# A nanobody against an Orientia iron-sulfur regulator

A lysine on a surface loop, offering both a positive charge and a long hydrocarbon stem, marks this site on the iron-sulfur cluster assembly transcription regulation factor from Orientia. Nearby helices add acidic and aromatic side chains.

Target sequence: MILTTKSKYAVMGVLDIASRESSKPAKLFEIAKRQNIALNYLEQLFNKLKNKGIVKSVKGPNGGYLLSCDIKKTTINDIIFAVEEKIQITRCNNSKGCLALNIRCTAHYLWEELEYKIKHYFSEISLDDIISGKVKSQALRARSLRLN

Starting nanobody: QVQLVESGGGLVQTGGSLRLSCAASGRNFRFSSMGWFRQAPGKEREFVSSIYLRSGSTFYANSVKGRFTISRDNAKNTVYLQMNSLKAEDTAVYYCAAAKFRSMGDYRPEEYDYWGQGTQVTVSS

This is the structural model for those sequences.
Amino acid sequence: MILTTKSKYAVMGVLDIASRESSKPAKLFEIAKRQNIALNYLEQLFNKLKNKGIVKSVKGPNGGYLLSCDIKKTTINDIIFAVEEKIQITRCNNSKGCLALNIRCTAHYLWEELEYKIKHYFSEISLDDIISGKVKSQALRARSLRLN
Amino acid sequence: QVQLVESGGGLVQTGGSLRLSCAASGRNFRFSSMGWFRQAPGKEREFVSSIYLRSGSTFYANSVKGRFTISRDNAKNTVYLQMNSLKAEDTAVYYCAAAKFRSMGDYRPEEYDYWGQGTQVTVSS
């Protein structure tokens, strides 16, 4: 898996909208400024997010973007998928192997397990888990356990 | 391999109840959610209900809300569908399904990785 700016900026942009207390559409240039993202790049990402039903656009001078998804059901993995980023670490095509003669390399299961863990992590975290502070609380508790 | 086995189907009168079970077996399976779909003759499979196995969160199609309850027993790797106040339109083959990863689109059959063979539910009056 390689997490690129596609996924990072898409997640940051969606969270910017989701964390607002305002019901008014969010203007994309304001999100771009707050998050330090090039506006034209953010526009491309939001078009993909709109096509997957995560956000919706509102036309006019008071327009912008609103969420069109259930924040308790929408996972971080859903956003990564919506901007067309695949989490793939192995070189293998399905289960055919990654060496000559379609034999799996010694490290194949190492990469496959990492791939699974990353996808699992992102699929278990909803937008609401972040906004409500659940993810922060879990991270701080884990740091305390490591300091024992 | 992973195998899902449904049970509990049968014939019941309108207004009656049935409880479906779906037992998962096989080695080292890793499901994040399980659910129920149904298919009447000549129709496509439609979503009925799903449950997130870790959190216990449940979801229902509008046509079954208030009448059907999905539940889980993680120790037995089994999910249940309690179907009350059954109607003629509930007649279908009911399929259990499991997904490796949660998805916002889990009402769609293509989001599920494993399927059972189905159990017939017939509601007559």

Nothing was measured in a laboratory: all structures were computed, and each effect was judged from the predicted interface. Numbering runs sequentially along each chain rather than by an antibody scheme, and all replacements were in the nanobody.

In the starting model, the nanobody's CDR1 reached the target's helical Glu113, Tyr116 and Glu124. CDR2 met the loop lysine, Lys73, and CDR3 spanned both regions.

## Around the target's Glu124 and Asp78

Relative to the starting design, Ser32→Gly/Ser103→Lys seemed to strongly disfavor complex formation, and no reliable pose emerged. Ser32 in CDR1 had hydrogen-bonded to the target's Glu124, which a glycine side chain cannot do. Ser103 in CDR3 had grazed the target's Lys73 and Asp78, where a new lysine could meet either repulsion or attraction.

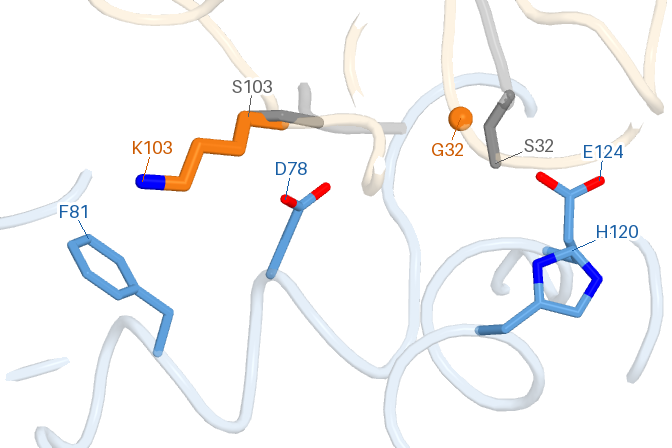
Ser32→Gly/Ser103→Lys near the target's Asp78 and Glu124, with old side chains gray, new ones orange and target residues blue. Dashes in these pictures mark polar contacts in a single prediction; the text goes by what most predictions agree on, which may be fewer bonds.

The Ser32→Trp/Tyr52→Pro/Arg102→Ile variant was predicted to bind far worse and could not be placed with confidence. Arg102 in CDR3 had formed a salt bridge with the target's Glu124, hydrogen-bonded to its Ser123 backbone and lain against Thr75. Isoleucine supplies neither polar bond, though bulk at 32 or proline in CDR2 may also have mattered.

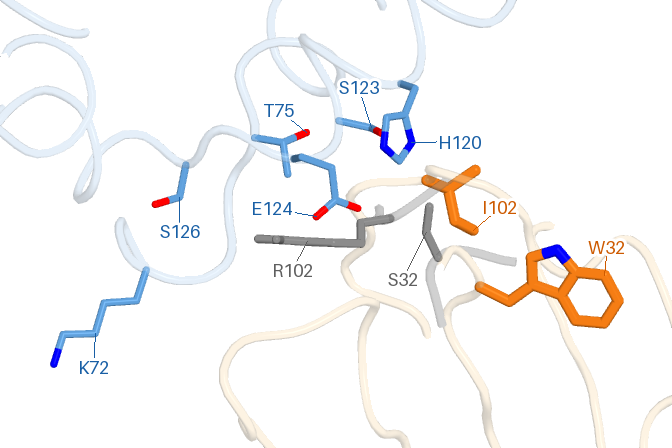
Ser32→Trp and Arg102→Ile, overlaid on the earlier pose near the target's Ser123 and Glu124.

The complex with Ser103→Phe/Met104→Phe was modelled as much weaker than the starting one, with no dependable geometry. Met104 in CDR3 had nestled against the target's Ile54, Thr74 and Asp78, its backbone hydrogen-bonding to Asp78. Two rigid rings may have fitted poorly where serine and flexible methionine had sat.

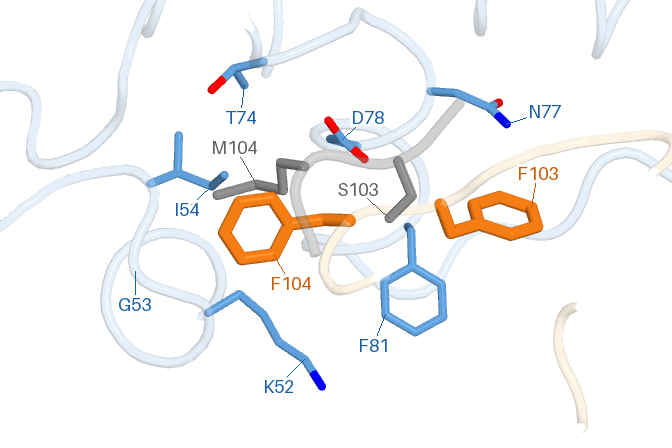
Ser103→Phe/Met104→Phe beside the target's Ile54, Thr74 and Asp78.

## CDR2 and the neighboring CDR3 contacts

Relative to the starting design, Tyr52→Phe/Arg54→Gln seemed to favor complex formation, and it became the best design so far. Tyr52 had only brushed the target's Lys73, whereas Phe52 packed against it, plausibly because an aromatic face suits a lysine's stem. Position 54 stayed peripheral: arginine had skimmed the target's His120 and Glu124, glutamine only Glu124. Neither replacement was tested alone.

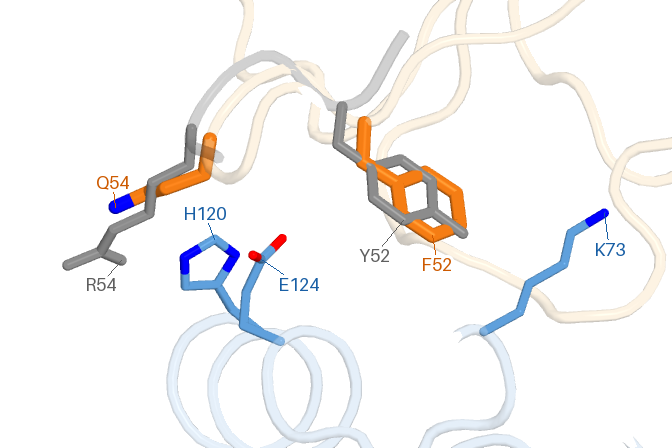
Tyr52→Phe/Arg54→Gln with the target's Lys73, His120 and Glu124.

The Arg102→Ser/Met104→Trp variant, built on this new design, was dropped, with far poorer predicted binding and no trustworthy pose. Serine lacked the reach and charge to pair with the target's Glu124, and tryptophan may have crowded the space by its Ile54.

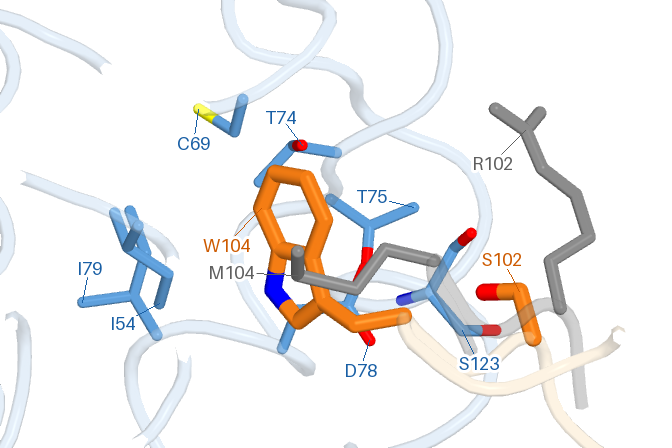
Arg102→Ser/Met104→Trp, overlaid on the earlier pose near the target's Ile54, Asp78 and Ser123.

## The helical face from Glu113 to Glu124

The complex with Arg30→Gly/Phe52→Tyr/Phe59→Tyr was expected to be much looser than that of the best design so far, and its arrangement was unresolved. Arg30 in CDR1 had formed a salt bridge with the target's Glu113 and leaned on Tyr116. Losing that side chain was a plausible cause, but both rings against the target's Lys73 also gained hydroxyls.

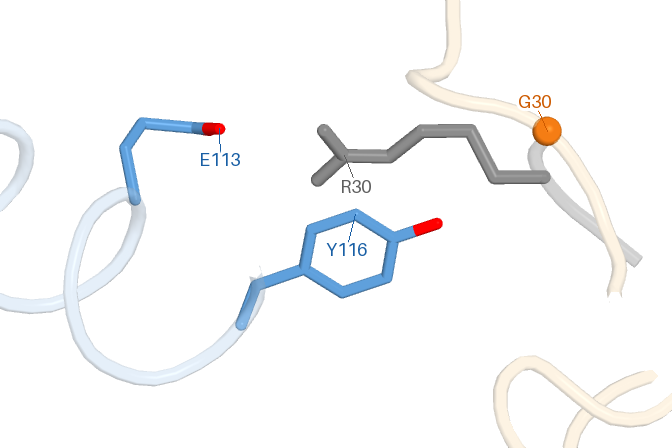
Arg30→Gly with the target's Glu113 and Tyr116.

Phe101→Met/Arg102→His seemed to weigh heavily against complex formation, leaving no credible pose. Phe101 in CDR3 had rested on the target's Tyr116, Lys119, His120 and Ser123. Methionine kept the hydrophobicity without the flat face, while histidine, short and mostly neutral, was an unlikely substitute in the salt bridge.

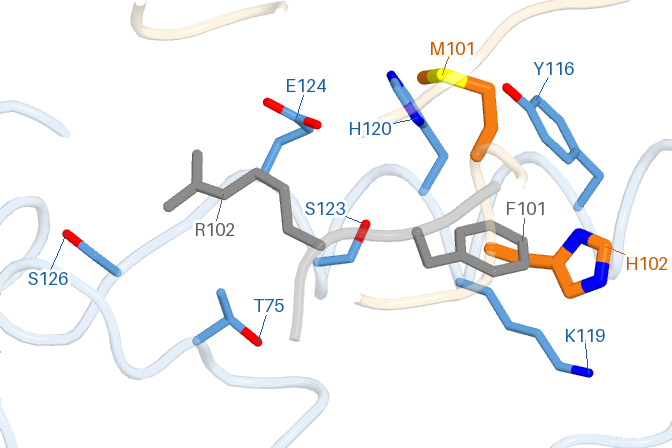
Phe101→Met/Arg102→His, overlaid on the earlier pose along the target's Tyr116 to Glu124.

The Arg30→Trp/Phe52→Tyr/Phe101→Thr variant was predicted to bind far worse, with its placement uncertain. Arg102 remained but did not suffice. Tryptophan could not pair with the charge of the target's Glu113, and threonine was probably too small to cover the helix as Phe101 had.

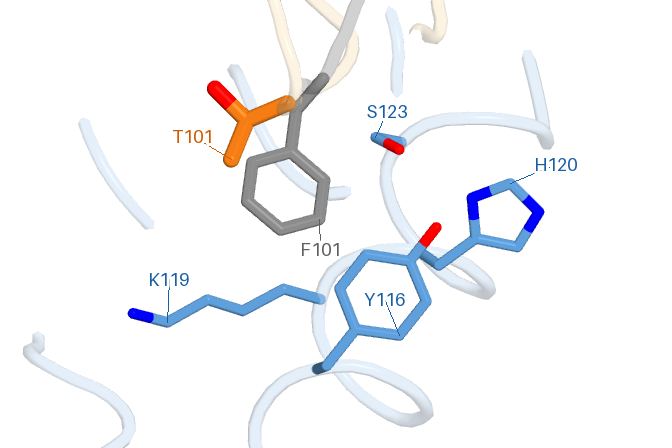
Phe101→Thr, overlaid on the earlier pose beside the target's Tyr116 and His120.

The complex with Arg30→Ile/Ser32→Tyr/Arg102→Glu was computed to be much less tight and had no settled structure. The arginines serving both target glutamates were gone, along with the small Ser32 donor. Glu102 would probably have been repelled by the target's Glu124.

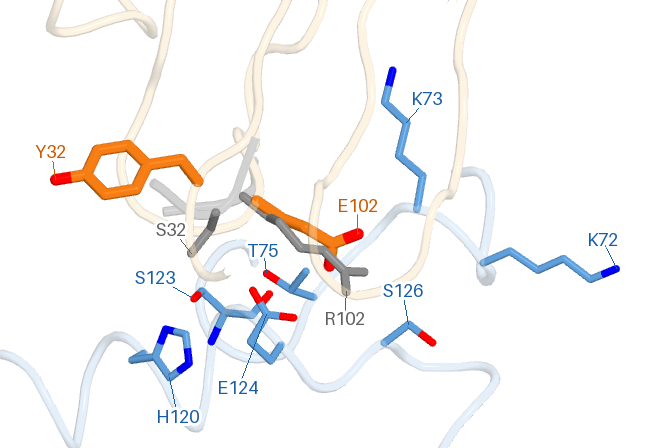
Ser32→Tyr and Arg102→Glu, overlaid on the earlier pose around the target's Glu124.

Relative to the best design so far, Arg30→Ser/Phe101→Asn/Arg102→Gln seemed to strongly disfavor binding, and no convincing pose was found. These neutral polar side chains could make hydrogen bonds, but apparently could not stand in for the salt bridges and aromatic packing together.

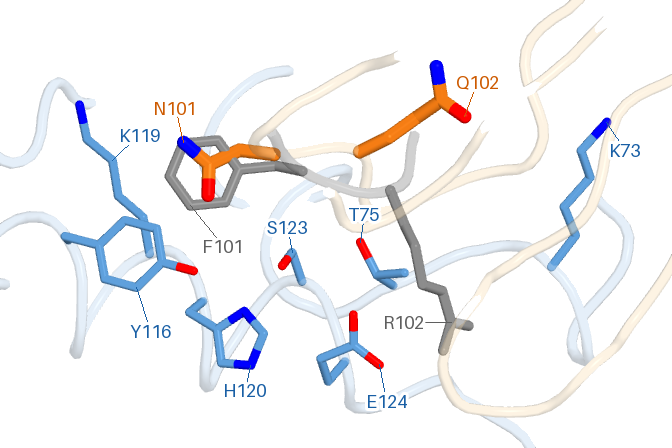
Phe101→Asn/Arg102→Gln, overlaid on the earlier pose near the target's Tyr116, His120 and Glu124.

The Arg102→Tyr/Ser103→Ala variant was set aside, predicted to bind far worse and lacking a reliable pose. Since Ser103 had made little contact, the loss of the charge facing the target's Glu124 was the likelier cause, although an effect on loop shape remained possible.

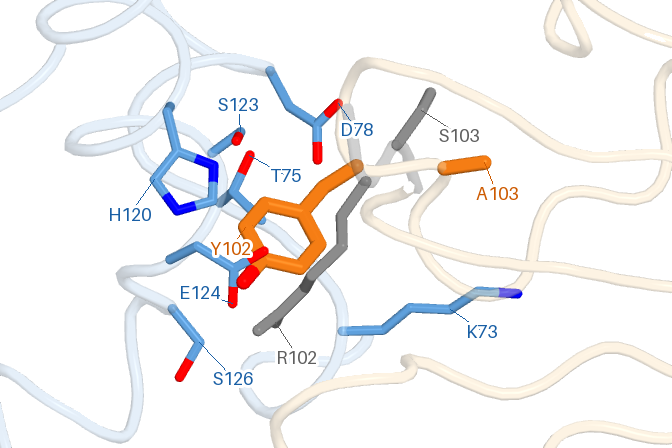
Arg102→Tyr/Ser103→Ala, overlaid on the earlier pose near the target's Asp78 and Glu124.

The complex with Arg30→Ala/Phe59→Tyr/Arg102→Thr was modelled as far weaker, with no assured orientation. Short, neutral side chains replaced the partners of the target's Glu113 and Glu124, which probably outweighed the hydroxyl added beside its Lys73.

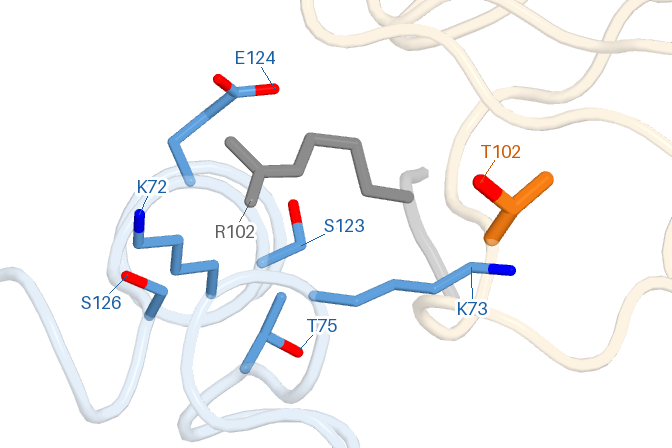
Arg102→Thr, overlaid on the earlier pose near the target's Thr75 and Glu124.

## The target's Lys73 loop and its surroundings

Phe52→Trp/Gln54→Lys/Phe59→Trp seemed to favor complex formation and was carried forward as the best design so far. Both phenylalanines had packed on the target's Lys73. Trp52 now also covered its Thr75, and Trp59 its Lys72, suggesting that broader rings suited this loop. Lys54, like glutamine, scarcely met the target's Glu124, while Arg102 traded its hydrogen bond to the Ser123 backbone for packing on that residue. The gain could not be assigned to one replacement.

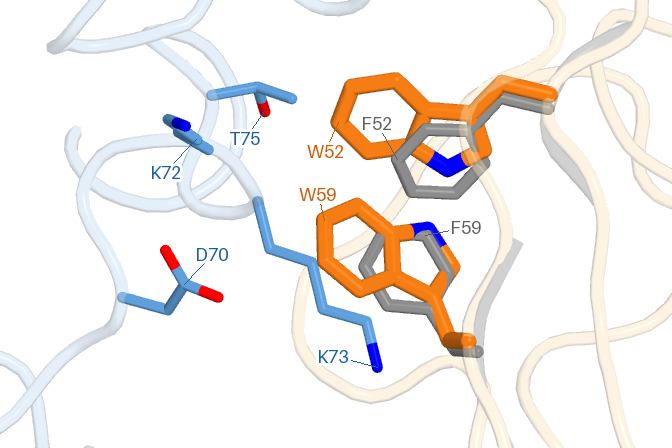
Phe52→Trp and Phe59→Trp with the target's Lys72, Lys73 and Thr75.

The Trp59→Gln/Phe101→Lys variant was predicted to bind far worse than this new design and yielded no dependable pose. It removed a ring from the target's lysine pair and another from its helix, where Lys101 may also have been repelled by the target's Lys119.

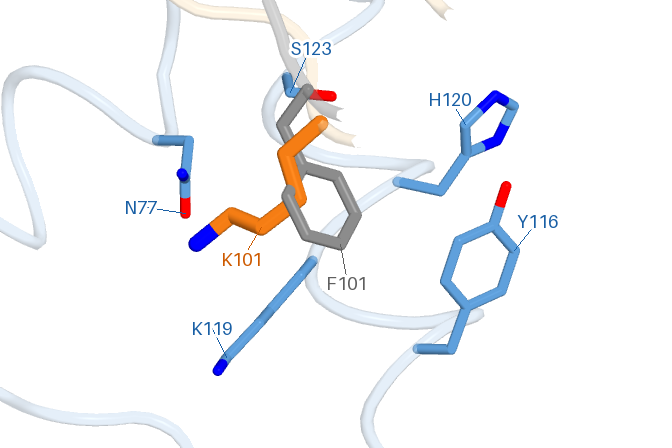
Phe101→Lys, overlaid on the earlier pose beside the target's Tyr116 and Lys119.

The complex with Arg102→Tyr/Ser103→Arg/Met104→Ile was predicted to be less tight than that of the best design so far, and its pose shifted. Tyr102 gave up the salt bridge with the target's Glu124, instead packing on Lys73 and Thr75 and forming hydrogen bonds with the Lys73 backbone and Asn77. Arg103 lay against the target's Asp78 and Phe81. Ile104 kept the backbone bond to Asp78 but left Ile54 and Thr74 for Lys73.

Elsewhere, the nanobody's Trp52 and Lys54 gained hydrogen bonds to Glu124, but its Asp106 lost a salt bridge with Lys73 and its Phe101 slipped off Ser123. The new contacts apparently did not repay the losses.

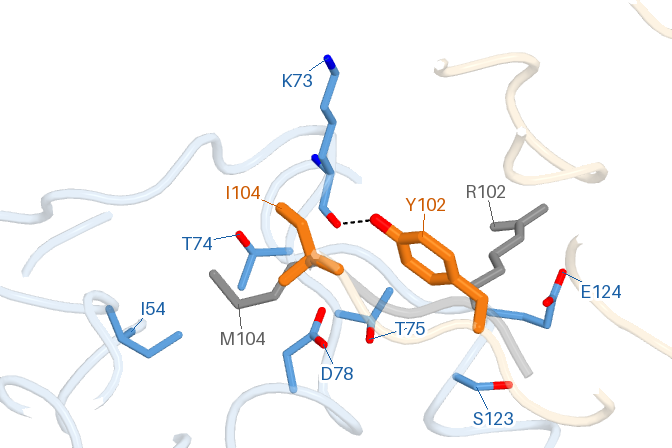
Arg102→Tyr and Met104→Ile among the target's Ile54, Lys73, Asp78 and Glu124.

Phe101→His/Asp106→Tyr seemed to sharply disfavor complex formation, with no pose that could be trusted. Histidine offered the helix a smaller, more polar ring, and tyrosine removed the CDR3 charge paired with the target's Lys73. Either could have been responsible.

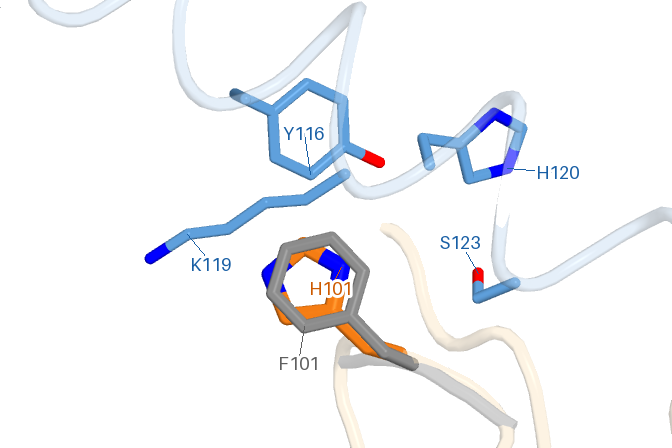
Phe101→His, overlaid on the earlier pose near the target's Tyr116 and His120.

The Trp52→Arg/Trp59→Phe/Met104→Ile variant was dropped, with much poorer predicted binding and an unresolved pose. Phe59 and Ile104 had each appeared in a modelled complex before, so suspicion fell on Arg52, which put positive charge where a ring had covered the target's Lys73. The combination could also have been the cause.

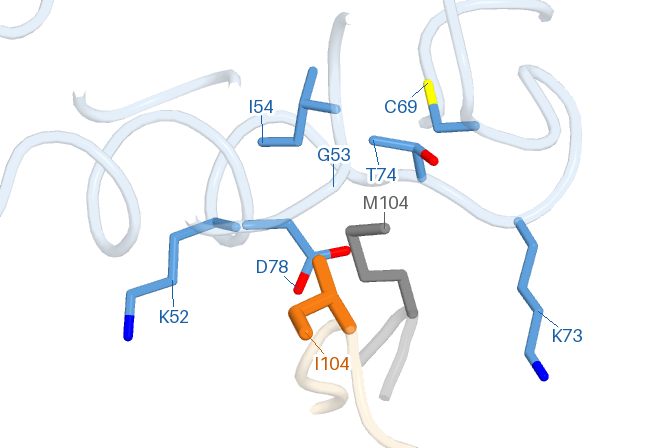
Met104→Ile, overlaid on the earlier pose near the target's Ile54, Thr74 and Asp78.

## The interface as a whole

The best design overall differed from the start by Tyr52→Trp/Arg54→Lys/Phe59→Trp, all in CDR2. It was predicted to bind far better than the starting nanobody, although its modelled interface was only moderately confident.

Final nanobody: QVQLVESGGGLVQTGGSLRLSCAASGRNFRFSSMGWFRQAPGKEREFVSSIWLKSGSTWYANSVKGRFTISRDNAKNTVYLQMNSLKAEDTAVYYCAAAKFRSMGDYRPEEYDYWGQGTQVTVSS

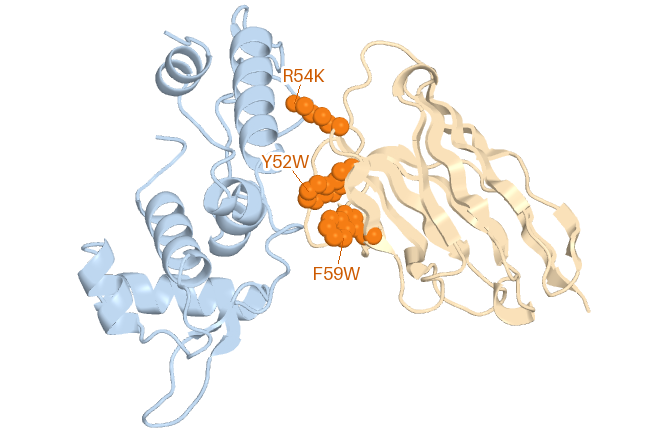
The final complex, target pale blue and nanobody pale orange, with side chains that differ from the start as orange spheres.

The predictions favored broad aromatic side chains at nanobody positions 52 and 59, covering the target's Lys72, Lys73 and Thr75, with Asp106 answering the charge of Lys73. Along the helices, they favored Arg30 opposite the target's Glu113, Arg102 and a small Ser32 at Glu124, and Phe101 across Tyr116, Lys119, His120 and Ser123. Flexible Met104 suited the patch formed by the target's Ile54, Thr74 and Asp78, while nanobody position 54 contributed little direct contact.

They disfavored designs that removed the salt bridges, replaced Phe101, enlarged positions 32 or 104, or put positive charge at 52. Because replacements always came in groups, these preferences remained inferences about the individual positions.